Designing a small binder for a winged helix-turn-helix regulator

How can a small helical protein cover exposed hydrocarbon while also satisfying the charged and polar groups around it? That is the problem at this site on a winged helix-turn-helix transcriptional regulator from an Anaerolineae bacterium, where nonpolar residues such as F16, I83 and M90 mix with acidic ones such as D8, E89 and E96. All structures here, and all gains, losses and ties, come from computation rather than measurement.

Target sequence: MEDLSHSDAERQADIFSVLSNPKRILILRALAEGELSVGDVAQMVDISMQNASHHLRLMKDKGILIRHRKGQSIFYQIAAPEIVAGILEMDPDPAELKDE

Starting binder, with 70 residues in three helices: SAEERAFKRVAKGFGKYNAKKADGNPELLEKYRKIMKENGKKEAKKYKNPEKREKIFDKAFDEMFEKFSQ

Each round makes substitutions in the best design so far and is judged against it.

Problem. Round 1 changes F to W at position 14, in the binder's first helix. What does the larger ring do?

Solution. It is predicted to impair binding greatly. Binder F14 rests against target Q12, I15 and F16, whereas the tryptophan variant cannot be placed reliably. The space probably suits a single ring better than a fused pair.

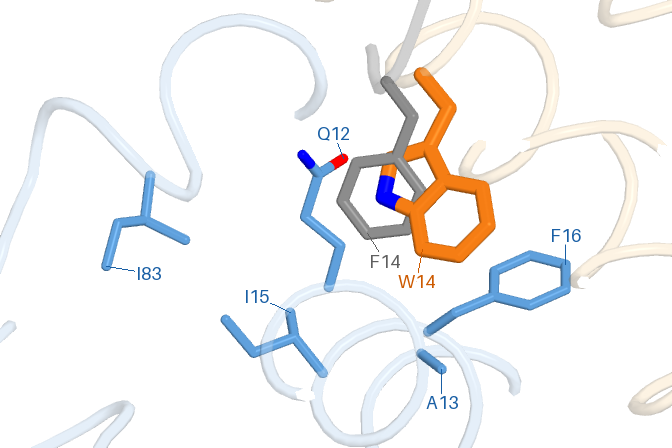
F to W at position 14 near target Q12, I15 and F16, with the old side chain gray, the new one orange and target residues blue. Dashes in these pictures mark polar contacts in a single prediction; the text follows the consensus of the predictions, so the two can differ.

Problem. Round 2 changes F to E at position 7 and Y to F at position 17, both in the first helix. How does the design respond?

Solution. Predicted binding is severely impaired, and no dependable arrangement emerges. Binder F7 had touched target F16, while binder Y17 lay against target Q12, E82 and I83 and hydrogen-bonded to D8. Either a charge beside an aromatic ring or the missing hydroxyl could be responsible.

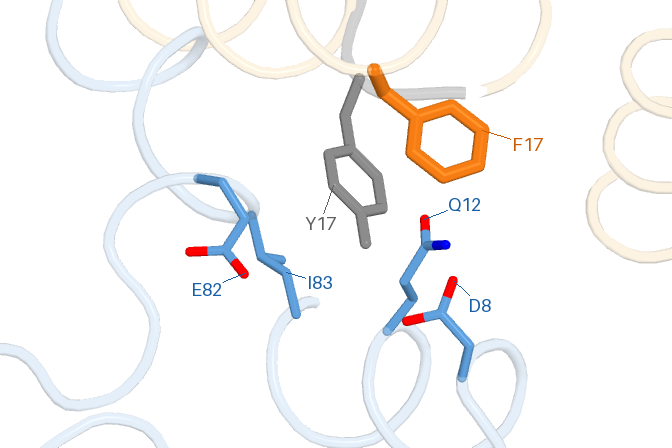
Y to F at position 17, laid onto the earlier pose, with target D8, Q12, E82 and I83.

Problem. Round 3 changes N to V at position 39, in the second helix. What follows?

Solution. The substitution is predicted to improve binding and is kept. Binder N39 hydrogen-bonded to the backbone of target A9; valine instead meets target A13. Binder A11 also gains contact with target F16, and binder K31 pairs with target D3. Nonpolar contact seems worth more here than the hydrogen bond.

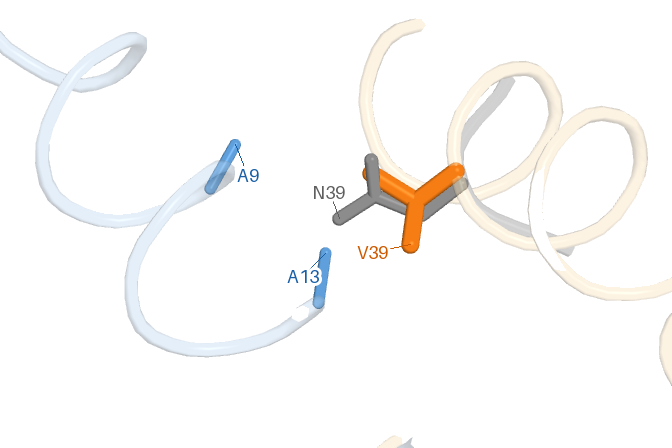
N to V at position 39, with target A9 and A13.

Problem. Round 4 changes F to V at position 7 and I to L at position 35, in the second helix. How do these fare together?

Solution. They are predicted to impair binding sharply. Binder L35 sits more fully against the target, at H6 and A9, but binder V7 keeps only F16 of the target F16 and S20 that phenylalanine reached. Binder K46 also loses its hydrogen bond to target S17. The smaller residue at 7 is a plausible cause, though not an isolated one.

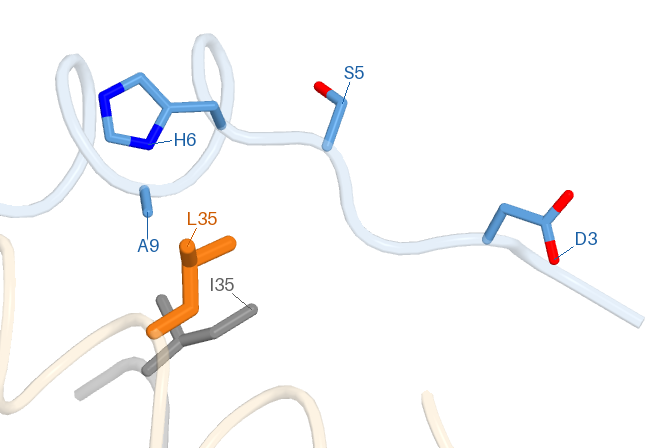
I to L at position 35, with target S5, H6 and A9.

Problem. Round 5 changes R to E at position 5, in the first helix, and V to L at position 39. What is the net effect?

Solution. The pair is predicted to improve binding, and both carry forward. Binder L39 extends beyond target A13 to Q12 and F16. Binder E5 gives up arginine's hydrogen bonds to the backbone of target E96 and K98, and lies against L97 and the like-charged E96. Leucine's wider coverage may outweigh that repulsion, but the effects cannot be separated.

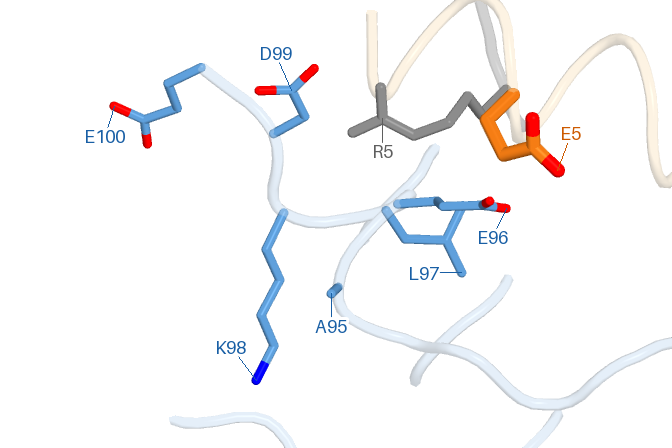
R to E at position 5, with target E96, L97 and K98.

Problem. Round 6 changes F to L at position 7 and Y to F at position 17. What happens?

Solution. A large impairment of binding is predicted. Both new residues keep their predecessors' partners, so direct contacts do not explain it. Elsewhere, binder A11 leaves target F16 and binder K46 loses target S17, perhaps reflecting a subtly altered fit.

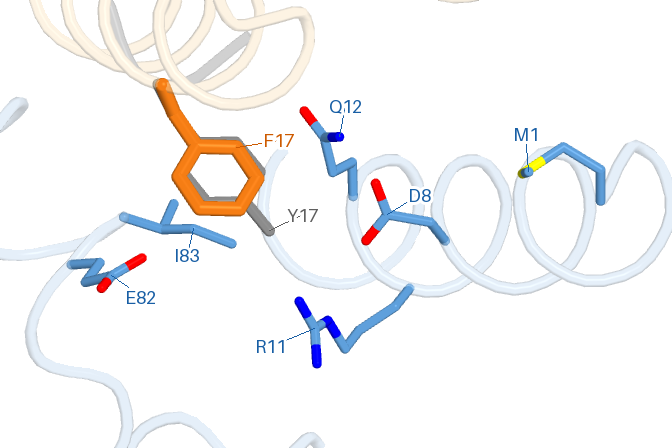
Y to F at position 17, with target Q12, E82 and I83.

Problem. Round 7 changes R to N at position 9, in the first helix, and E to I at position 43, in the second. What results?

Solution. This is predicted to impair binding. Binder R9 lay along target M90 and L97, hydrogen-bonded to the backbone of D91 and D93, and formed a salt bridge with E96. Asparagine trades these for target P92 and the I87 backbone. Binder I43 still touches target F16, but binder L39 no longer does. Reduced nonpolar coverage may account for the decline.

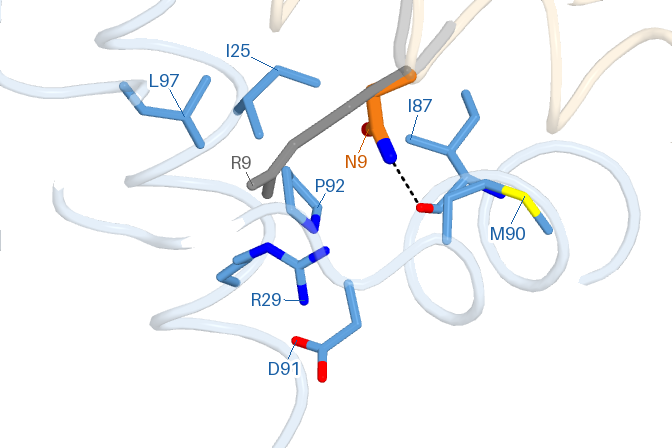
R to N at position 9, with target I87, M90, P92 and L97.

Problem. Round 8 changes Y to F at position 32 and E to D at position 43, both in the second helix. How does the complex respond?

Solution. Binding is predicted to be heavily impaired. The binder shifts, taking residue 32 from target D3 to E89 and M90. The shorter binder D43 loses target F16 and finds no lasting partner, and binder A6 leaves target S20. Chemically conservative substitutions can apparently disturb the whole arrangement.

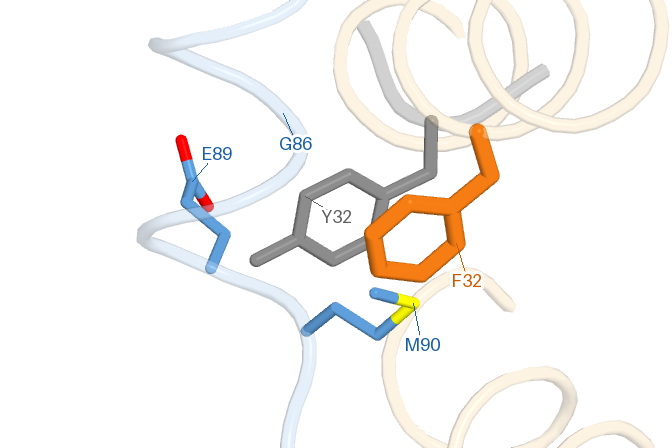
Y to F at position 32, with the old binder laid onto the new pose, near target E89 and M90.

Problem. Round 9 changes L to Y at position 28, in the second helix. What does the ring do?

Solution. Predicted binding is essentially unchanged, and leucine stays. Either residue only grazes target D3, suggesting a peripheral position.

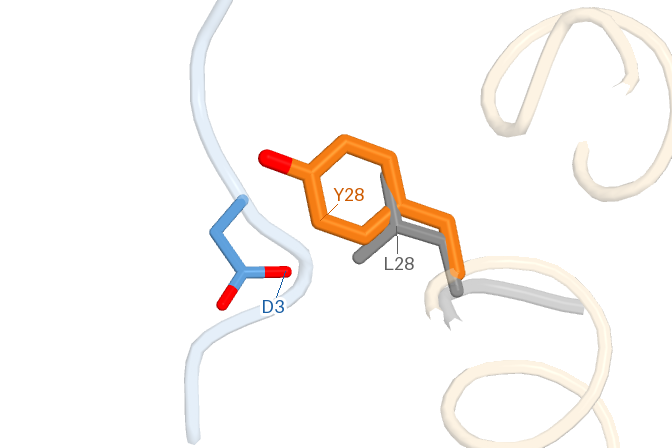
L to Y at position 28, with target D3.

Problem. Round 10 changes E to A at position 5 and E to V at position 43. What comes of removing both charges?

Solution. The predicted effect is neutral, so neither is adopted. Binder V43 touches target A13 as well as F16, but binder L39 loses F16, and binder A5 scarcely reaches target E96 and L97. Gains and losses may cancel.

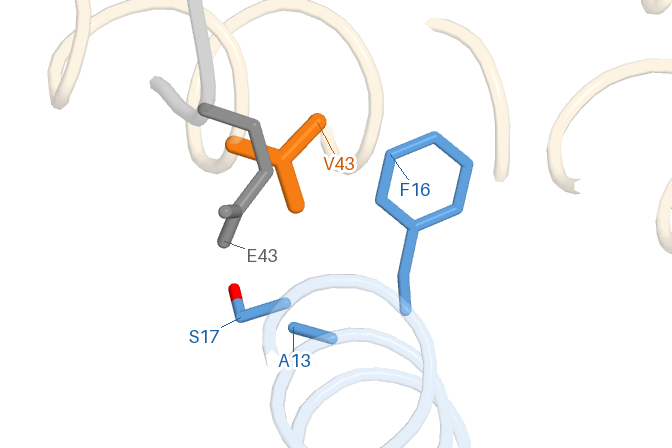
E to V at position 43, with target A13 and F16.

Problem. Round 11 changes F to I at position 14 and Y to N at position 17. How does the design fare?

Solution. The substitutions are predicted to impair binding markedly. Binder I14 retains target F16 but loses Q12, I15 and I83. Binder N17 replaces tyrosine's broad contact with hydrogen bonds to the backbone of target I83 and G86. These seem poor compensation for the surface the rings covered.

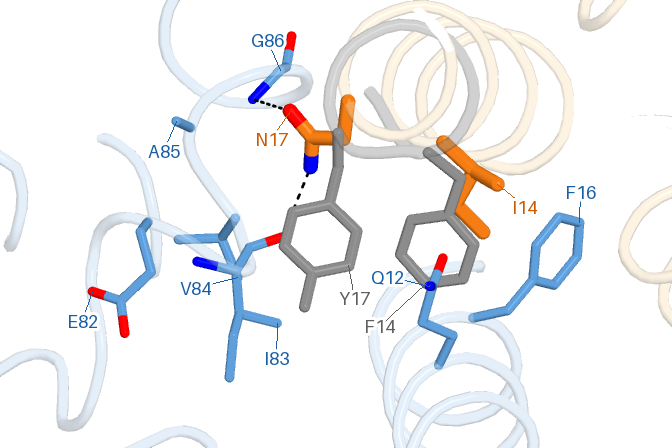
F to I at position 14 and Y to N at position 17, with target Q12, F16, I83 and G86.

Problem. Round 12 changes V to Y at position 10, in the first helix, and K to F at position 31, in the second. What is the outcome?

Solution. Predicted binding is drastically impaired, and the binder's placement becomes uncertain. Binder V10 nestled among target F16, L19 and I87, where tyrosine is probably too bulky. Removing binder K31, which made polar contacts with target D3 and S5, may contribute.

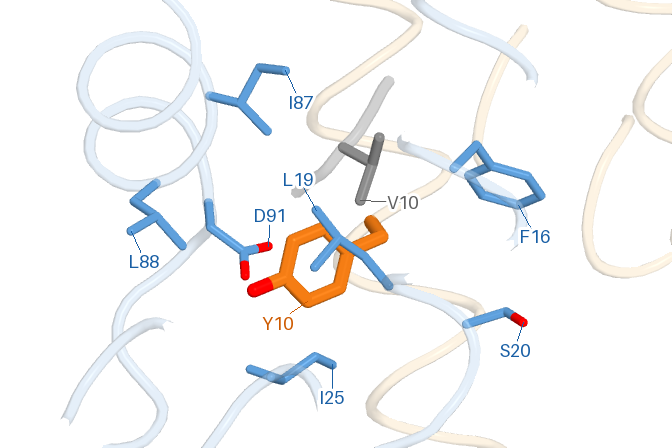
V to Y at position 10, with target F16, L19 and I87.

Problem. Round 13 changes R to I at position 9 and K to I at position 16, both in the first helix. What does the exchange bring?

Solution. It is predicted to improve binding, and both isoleucines are retained. Binder I9 forgoes arginine's polar bonds, escapes its proximity to the like-charged target R29, and lies against target M90, P92 and L97. Binder I16 meets target G86, while binder K20 takes over the salt bridge to target E89. The pair apparently adds nonpolar contact without leaving E89 unpartnered.

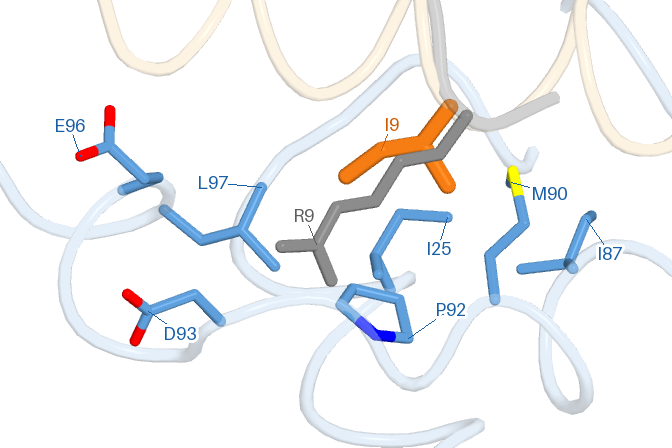
R to I at position 9, with target M90, P92 and L97.

Problem. Round 14 changes K to A at position 31. What does shortening it do?

Solution. No appreciable change in binding is predicted, and lysine remains. Binder K31 by now only brushes target S5, and alanine touches target M1 instead. This edge position seems to contribute little.

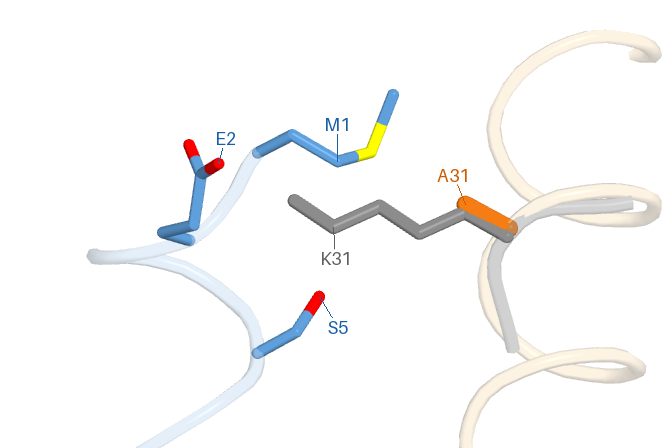
K to A at position 31, with target M1 and S5.

Problem. Round 15 changes F to A at position 14 and K to L at position 31. What follows?

Solution. The combination is predicted to impair binding. Binder A14 keeps only a faint touch on target Q12, losing I15, F16 and I83. Binder L31 is as marginal as lysine was, so the missing ring is the likelier cause.

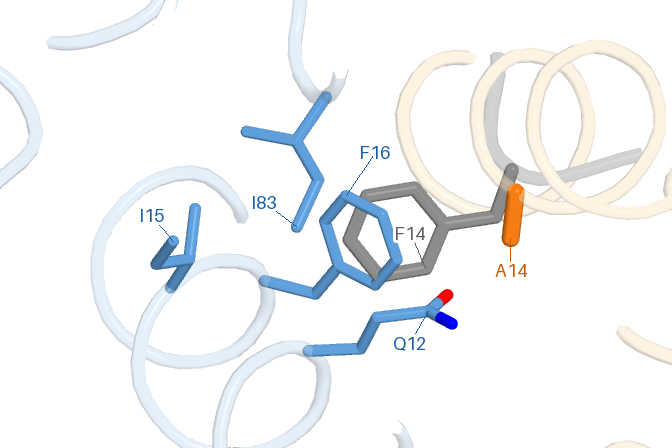
F to A at position 14, with target Q12, I15, F16 and I83.

Problem. Round 16 changes K to G at position 21, in the first helix, and F to R at position 57, in the third. What happens?

Solution. Binding is predicted to be greatly impaired, with no trustworthy model of the complex. Binder K21 had formed a salt bridge with target D8, and binder F57 had touched target F16. Both losses could matter, as could glycine's tendency to loosen a helix.

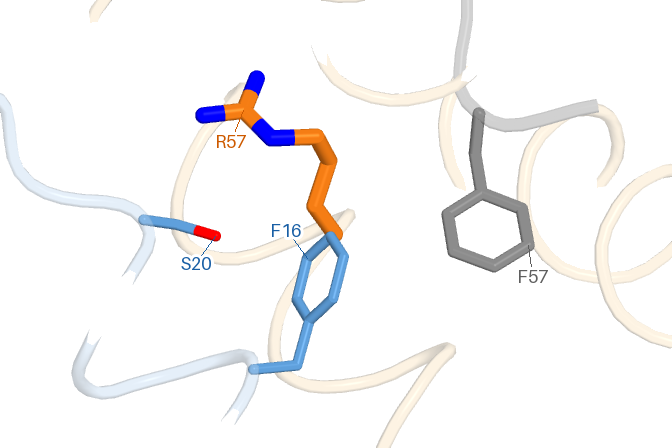
F to R at position 57, laid onto the earlier pose, with target F16 and S20.

Problem. Round 17 changes A to L at position 2, in the first helix, and Y to R at position 17. What is their effect?

Solution. They are predicted to impair binding substantially. Binder R17 forms salt bridges with target D8 and E82 but gives up the ring's contact with Q12 and I83. Binder L2 keeps target P22 and loses L97, while binder I9 and F14 lose target P92 and I83, respectively. The new charge pairs seem unable to offset the looser fit.

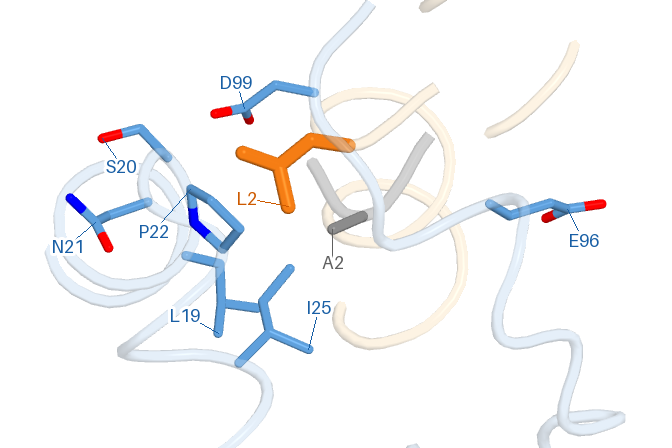
A to L at position 2, with the old binder laid onto the new pose, near target P22 and E96.

The best design overall comes from round 13, and is predicted to bind far better than the start, with a confidently modelled interface. It carries R to E at position 5, R to I at position 9, K to I at position 16 and N to L at position 39.

Final sequence: SAEEEAFKIVAKGFGIYNAKKADGNPELLEKYRKIMKELGKKEAKKYKNPEKREKIFDKAFDEMFEKFSQ

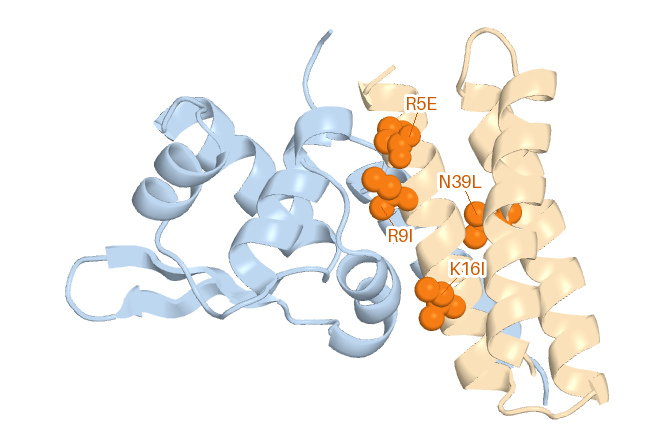
The final complex, with the target pale blue, the binder pale orange and side chains that differ from the start as orange spheres.

The predictions favor surrounding target F16 with nonpolar binder side chains: phenylalanines at 7, 14 and 57, a compact valine at 10, and leucine at 39. They also favor tyrosine at binder position 17, against target Q12, E82 and I83, and isoleucines at 9 and 16, against the target's M90 and G86 region. Around this core, binder K20, K21 and K46 supply polar partners for target E89, D8 and S17, while binder positions 28 and 31 appear more forgiving.

The predictions argue against enlarging binder residue 10, making 14 larger or smaller, replacing F7 or Y17, or shortening E43 to aspartate, though most of this evidence comes from paired substitutions. Overall, they favor closely fitted nonpolar contact over extra hydrogen bonds or salt bridges gained at its expense.